The target is the PilT protein from Thermoplasmatales.

Target sequence: MTEKVVYLDSSAIIKRYVYENGSEIIRAQYHEAYMGNVLLSFNIWNIGEVIGIFDKAHRQKRITKEQLNAVMSRFSDETRRLRKIGMVRIIPLSERIIEDSWDFVIKYHIYAADALQITSALEVRCNEFYTGDERLHTVTLSSGLKSVYLG

Starting nanobody binder, numbered sequentially along the chain: EVQLVESGGGLVKPGGSLRLSCAASGFTIGIFIMAWFRQAPGKEREFVSAILLNGSTEYARSVKGRFTISRDNAKNSLYLQMNSLRAEDTAVYYCAAMDTLANLADSSYYDYWGQGTLVTVSS

Structure prediction before any mutation:
Amino acid sequence: MTEKVVYLDSSAIIKRYVYENGSEIIRAQYHEAYMGNVLLSFNIWNIGEVIGIFDKAHRQKRITKEQLNAVMSRFSDETRRLRKIGMVRIIPLSERIIEDSWDFVIKYHIYAADALQITSALEVRCNEFYTGDERLHTVTLSSGLKSVYLG
Amino acid sequence: EVQLVESGGGLVKPGGSLRLSCAASGFTIGIFIMAWFRQAPGKEREFVSAILLNGSTEYARSVKGRFTISRDNAKNSLYLQMNSLRAEDTAVYYCAAMDTLANLADSSYYDYWGQGTLVTVSS
């Protein structure tokens, strides 16, 4: 009945679509979501960040333009499919989520976008937080969340 | 269990044509990057062609214009149409699948492989 809730920041999401260290871990979480064992989650801000990361990979010549178009289509199509079967939740940025993040900015000296990841993860009451960002991983642990560092 | 099974290999004269098939089971090919590799005797396995999830195709320079990769999602099958065959095309041809985009020509990033089908181009 109760599925494990997994929160993904943008650096975790990208590992589903463009191979990096930790891609196997994220691929397993997506597989578990299709099996009905995991509810994936991220906030709406993550969508723009993921698009930016794909664009950067293309500008750095890690992927071609054709490959950029393919991964962008896959991200959109897969997210839509997972929402349709109820296995991903896209968290809107409410005033409360945004306002709560200000305390994290000041307490942990992190960028506002990173603080929004933590407050979004708290909103969905995630069981695990996945990130490829070592500093965000450390702050997330200090916030009382279980965090998995993807390297 | 994921399986890829190639078929359609055989003996063909130079200038001839051959169509390879790869039947997939245990997964849906339409959600993977699908590719063909080949390995000639005494040589390293080399990239031939790939088809991306959105239908975009890529080809090794040595086969571009002569080979066409395609897929049929309804039949869960991948194809390679090989035209204007040359002696250099003699090899065992392998079907492969990649889940997460990486260097298409690097065989180490492919998760699933078939057993191969032999193509011999000879007089």

All structures and binding outcomes here are computed predictions, not assay results.

## Round 1: I29D and L104P

Under I29D and L104P, predicted binding to the target is better. In the binder's CDR1 loop, Ile29 makes no lasting contact, whereas Asp29 rests against target Tyr34. In CDR3, position 104 only grazes target Gln67, whether it holds leucine or proline.

Elsewhere, binder Phe32 settles against target Ala70, Val71 and Arg74. Binder Leu53 and Asp99 give up their packing and salt bridge, respectively, with that arginine, and binder Ala102 leaves target Tyr19. The new aromatic packing may outweigh these losses, but the round cannot separate the two edits. Both carry forward into the template, the best design so far, on which further edits are made.

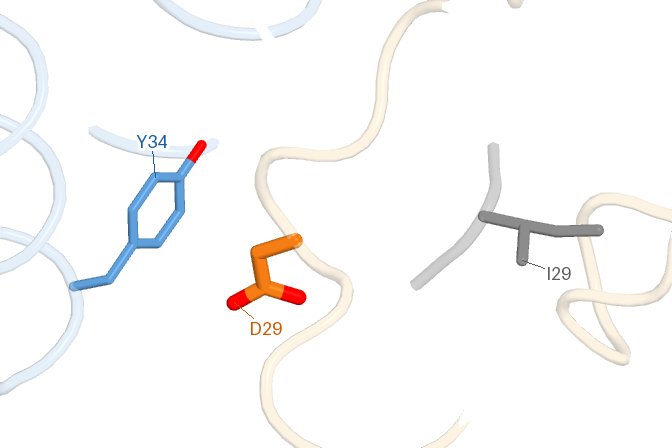
I29D beside target Tyr34, with the old binder laid onto the new pose, the old side chain in gray, the new one in orange and the target in blue. Dashes in these pictures mark polar contacts in a single prediction; the text counts only contacts that most of the models share.

## Round 2: I31L and F32L

The CDR1 edits I31L and F32L have an unfavorable predicted effect on binding. Binder position 31 merely brushes target Arg74 before and after. Binder Phe32 spans target Ala70, Val71 and Arg74, but Leu32 retains only Ala70. Binder Asp99 also stops packing against target Arg27, while binder Asp29 gains a salt bridge to target Arg81. A likely cause of the decline is that leucine covers less of the target helix than a flat ring does, although neither edit is tested alone here. The template stays.

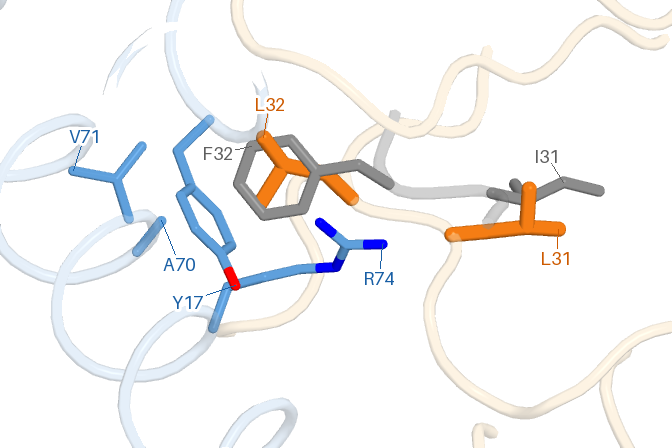
I31L and F32L with target Tyr17, Ala70, Val71 and Arg74.

## Round 3: L101F

The L101F variant's modelled grip on the target is far looser than before. In the binder's CDR3, Leu101 forms backbone-to-backbone hydrogen bonds with target Tyr17 and Tyr19, and its side chain nestles among target Val18, Gln67 and Val71. Phenylalanine keeps the hydrogen bonds but packs only against Gln67. Binder Thr100 also loses its packing with target Tyr17 and Val18, as does binder Leu52 with target Gln67. The larger, stiffer ring seems to fit poorly and to unsettle the surrounding interface, so the template keeps leucine.

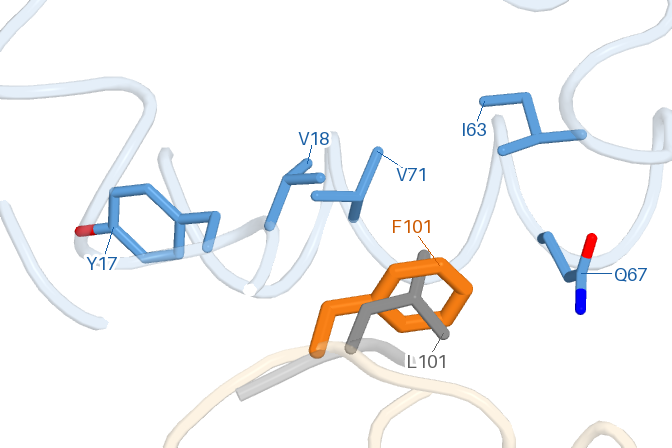
L101F among target Tyr17, Val18, Ile63, Gln67 and Val71.

## Round 4: L101P

For the L101P variant, predicted affinity falls sharply relative to the template. No reliable bound arrangement emerges, so any explanation must start from the old contacts. Proline has no backbone amide hydrogen to donate, and its ring restricts the shape of the loop. It probably disrupts the backbone pairing with target Tyr17 and Tyr19, and it lacks leucine's reach toward target Val71. The edit is dropped.

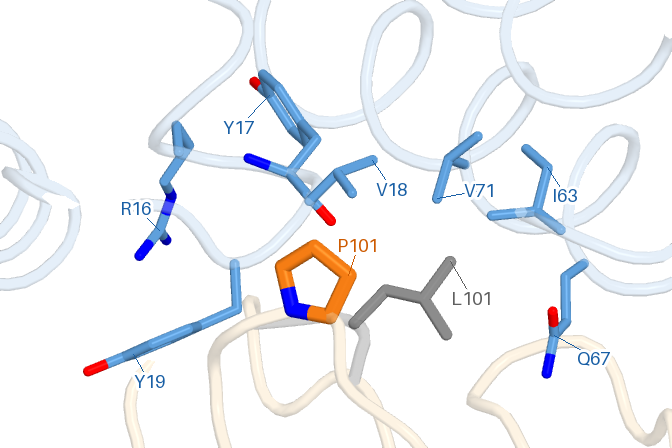
L101P laid onto the template's pose, near target Tyr17, Val18, Tyr19, Gln67 and Val71.

## Round 5: I31D

Under I31D, computed binding is much worse, and the binder cannot be placed on the target with confidence. Binder Ile31 has only a glancing contact with target Arg74, which does not explain so large a loss. Isoleucine may support the shape of CDR1, or another acid near binder Asp29 and target Glu78 may be poorly tolerated. The template retains Ile31.

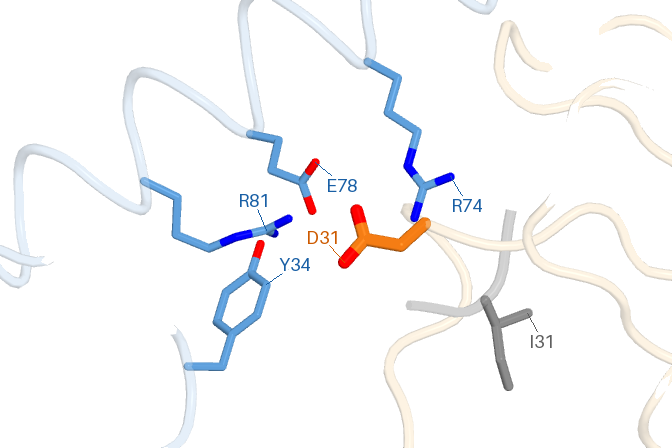
I31D laid onto the template's pose, with target Tyr34, Arg74, Glu78 and Arg81.

## Round 6: E58G

The expected effect of E58G on binding is unfavorable. Glu58, in the binder's CDR2, hydrogen-bonds to target Gln67 in the starting design but only skims it in the template. Glycine makes no persistent contact at all. Losing this light polar contact may matter, as may the extra backbone flexibility that glycine brings. The edit is not kept.

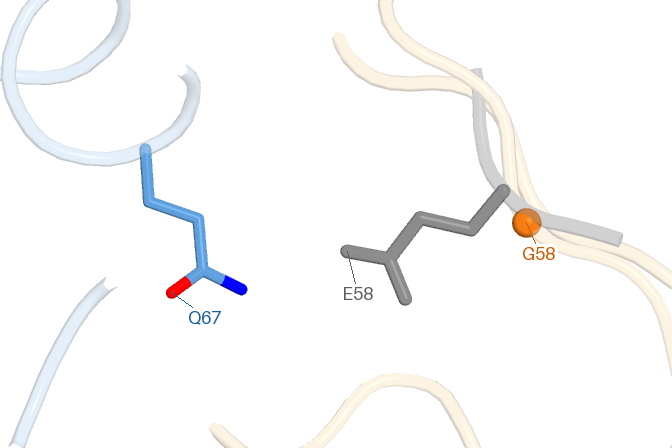
E58G beside target Gln67.

## Round 7: T100E

The T100E variant's predicted grip is much looser than the template's, and its position on the target is uncertain. Binder Thr100, in CDR3, hydrogen-bonds to the backbone of target Arg16 and lies along target Tyr17, Val18 and Tyr19. Threonine suits such close quarters because it is compact and carries a hydroxyl. Glutamate is longer and charged, and cannot normally donate a side-chain hydrogen bond, so it is plausibly costly to bury here. The template is unchanged.

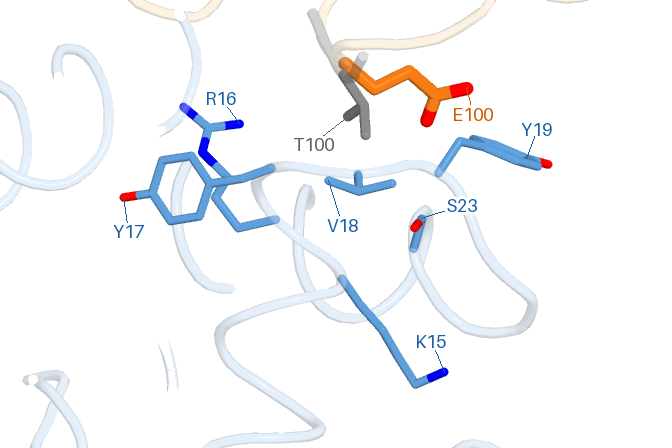
T100E laid onto the template's pose, with target Lys15 through Tyr19 and Ser23.

## Round 8: L101W

For the L101W variant, computed affinity falls steeply, and no trustworthy pose results. Tryptophan is bulkier still than phenylalanine, and the space among target Val18, Gln67 and Val71 probably cannot accept it. Read alongside rounds 3 and 4, this suggests that being hydrophobic is not enough at binder position 101: the shape must match too. Leucine remains.

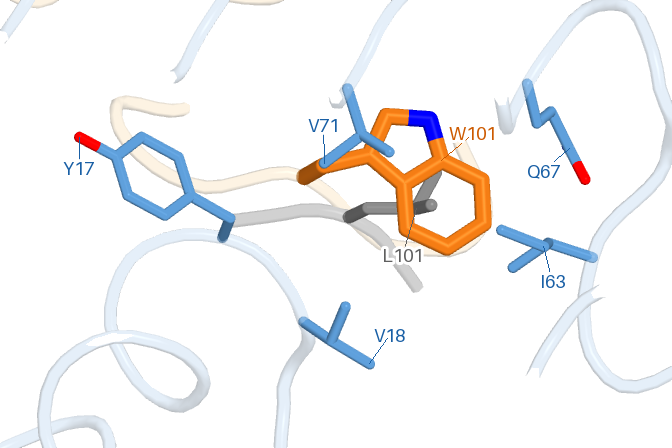
L101W with target Tyr17, Val18, Ile63, Gln67 and Val71.

## Round 9: D99E and T100Y

Under D99E and T100Y, predicted binding is essentially unaffected, although the CDR3 contacts change. Binder Asp99 forms salt bridges with target Arg16 and Arg27, and a backbone hydrogen bond to target Arg74. Glu99 keeps the Arg16 bridge and the packing against Arg27, trading the other links for packing and a hydrogen bond with target His31.

Binder Tyr100 loses threonine's hold on target Arg16, Tyr17 and Val18. It lies against target Tyr19, Ser23 and Arg27, and hydrogen-bonds to the last of these. Gains and losses may cancel, and neither edit is adopted in this round.

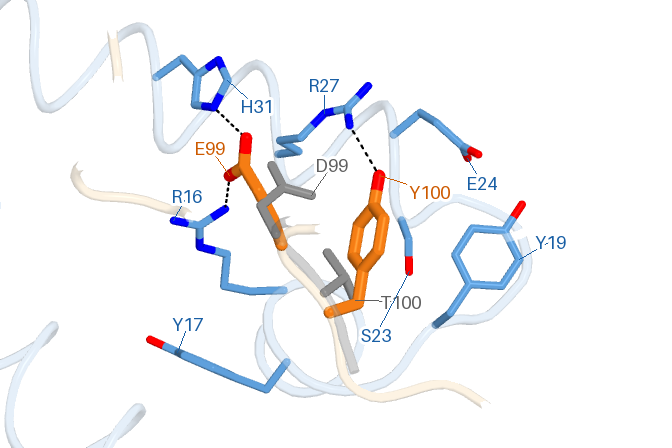
D99E and T100Y with target Arg16, Tyr19, Ser23, Arg27 and His31.

## Round 10: F32K and L101R

The modelled effect of F32K with L101R is strongly unfavorable for binding, and the complex has no dependable geometry. Binder Phe32 and Leu101 both cover target Val71 and neighboring helix residues. Lysine and arginine would bring charge onto this largely nonpolar patch, with binder Lys32 also near the positive target Arg74. Either edit could account for the loss, and both are discarded.

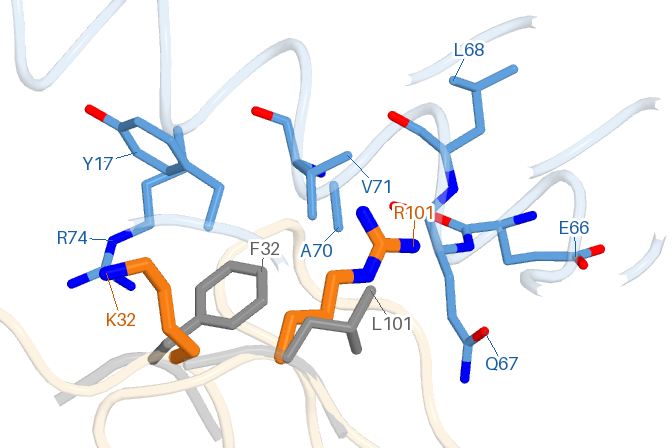
F32K and L101R laid onto the template's pose, near target Tyr17, Gln67, Ala70, Val71 and Arg74.

## Round 11: D29L and T100Y

With D29L and T100Y, the binder's expected grip is far looser than before, and no convincing bound structure appears. The edits replace the aspartate that meets target Tyr34 and the threonine that bonds to the backbone of target Arg16. Since T100Y is tolerated in round 9, suspicion falls on D29L. That earlier variant also carries D99E, however, which could mask a cost of tyrosine, so the blame cannot be divided. The template stands.

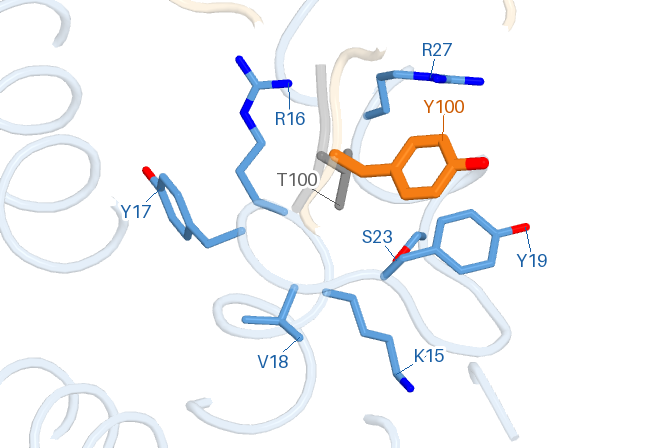
T100Y laid onto the template's pose, with target Lys15 through Tyr19, Ser23 and Arg27.

## Round 12: F32L

For the F32L variant, predicted affinity falls far below the template's. The ring's packing across target Ala70, Val71 and Arg74 gives way to faint contact with target Tyr17 and Arg74. Binder Asp29 again gains a salt bridge to target Arg81, evidently too little to compensate. This single edit supports the inference that the helix face favors a broad aromatic side chain. The milder loss in round 2 may reflect Leu32 still reaching target Ala70 when I31L accompanies it. The template keeps Phe32.

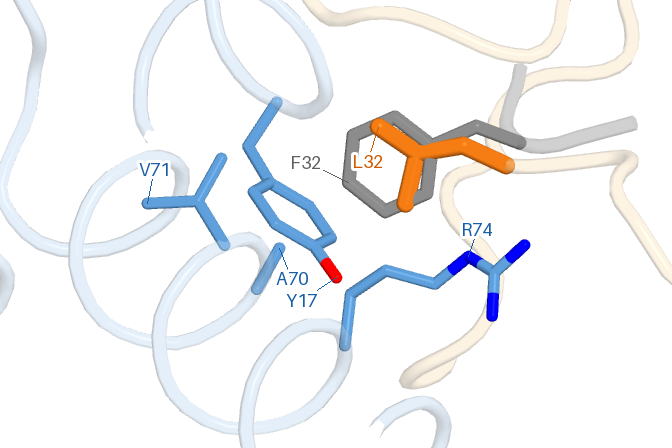
F32L with target Tyr17, Ala70, Val71 and Arg74.

## Round 13: D99E

Under D99E alone, computed binding is better. As in round 9, binder Glu99 keeps the salt bridge to target Arg16 and leans on target Arg27, while the Arg27 salt bridge and the backbone hydrogen bond to target Arg74 disappear. Its extra methylene appears to supply the reach needed to pack against target His31 and hydrogen-bond to it.

Because the same edit paired with T100Y brings no net gain, the tyrosine probably offsets its benefit there. D99E joins the template.

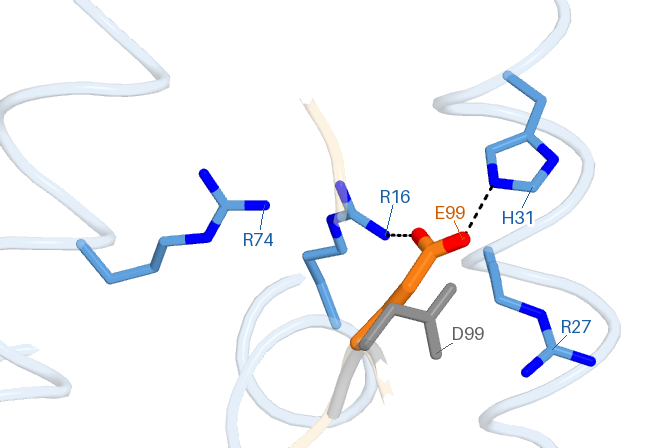
D99E with target Arg16, Arg27, His31 and Arg74.

## Round 14: L52H

The edit L52H is predicted to be unfavorable for binding. Leu52, in the binder's CDR2, sits against target Gln67 and Ala70, whereas histidine scarcely reaches either. A polar, flat ring seems a poorer match than branched leucine for the alanine methyl and the hydrocarbon part of glutamine. Binder Asp29 picks up packing with target Tyr34 relative to the current template, but this does not rescue the variant. The edit is set aside.

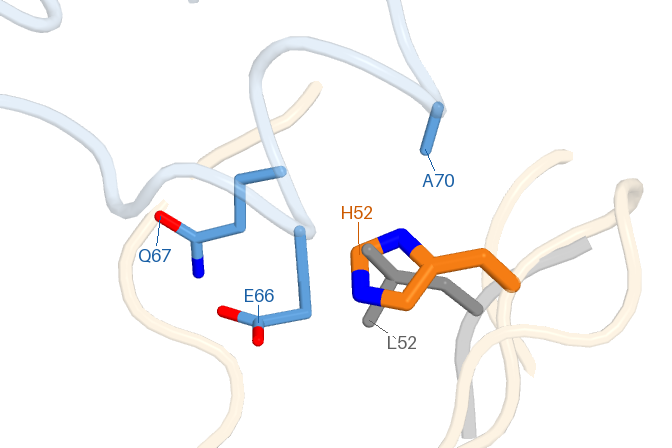
L52H beside target Glu66, Gln67 and Ala70.

## Round 15: P104L

The P104L variant's predicted grip is tighter than before. The edit restores the starting residue, and both side chains only graze target Gln67, so local contacts do not explain the gain.

The changes appear in CDR1. Binder Thr28 gains a backbone hydrogen bond to target Arg81. Binder Asp29 hydrogen-bonds to target Tyr34 and exchanges its backbone hydrogen bond with target Arg74 for a salt bridge, while binder Phe27 leaves target His31 and Tyr34. Releasing proline's constraint on CDR3 may let the whole binder seat differently. The edit is kept.

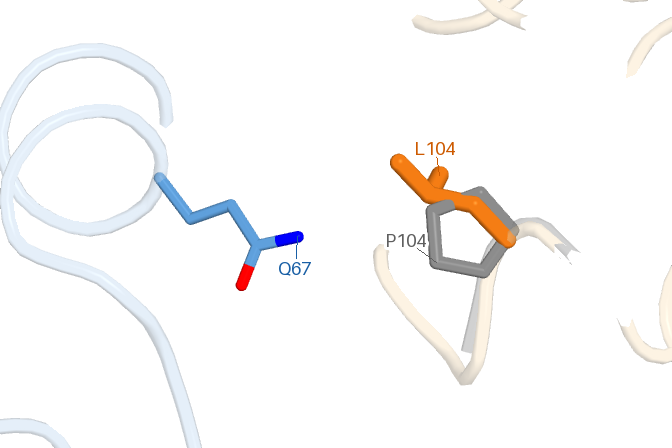
P104L beside target Gln67.

## What the target favors

The best design overall is the round 15 variant, which differs from the start by I29D and D99E. Its interface is modelled with confidence, and its predicted binding is far better than that of the starting design.

Final sequence: EVQLVESGGGLVKPGGSLRLSCAASGFTDGIFIMAWFRQAPGKEREFVSAILLNGSTEYARSVKGRFTISRDNAKNSLYLQMNSLRAEDTAVYYCAAMETLANLADSSYYDYWGQGTLVTVSS

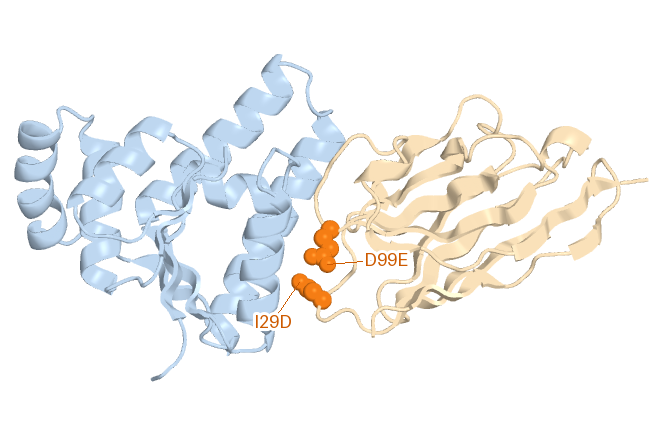
The final complex, with the target in pale blue, the binder in pale orange and the I29D and D99E side chains as orange spheres.

The predictions favor a CDR3 that fits closely along target Arg16 through Tyr19. This calls for a compact hydrogen-bonding threonine at binder position 100 and a leucine at 101, whose backbone pairs with the target while its side chain meets target Ile63, Gln67 and Val71. Binder Ala102 and Tyr109 add packing against target Tyr19. Along the target helix from Gln67 to Arg74, the preferred binder residues are aromatic Phe32 and aliphatic Leu52.

Around this core, the models favor well-placed acids. Binder Glu99 reaches target Arg16 and His31, binder Asp111 pairs with target Arg27, and binder Asp29 engages target Tyr34 and Arg74 despite the like charge of nearby target Glu78. Binder Ile31, Glu58 and Leu104 are worth keeping even though they make little direct contact.

The predictions argue against aromatic rings or proline at binder position 101, leucine at 32, histidine at 52, tyrosine at 100, and paired positive charges at 32 and 101. They also disfavor acids at 31 and 100: even on this arginine-rich surface, negative charge appears to help only where it has room and a partner within reach.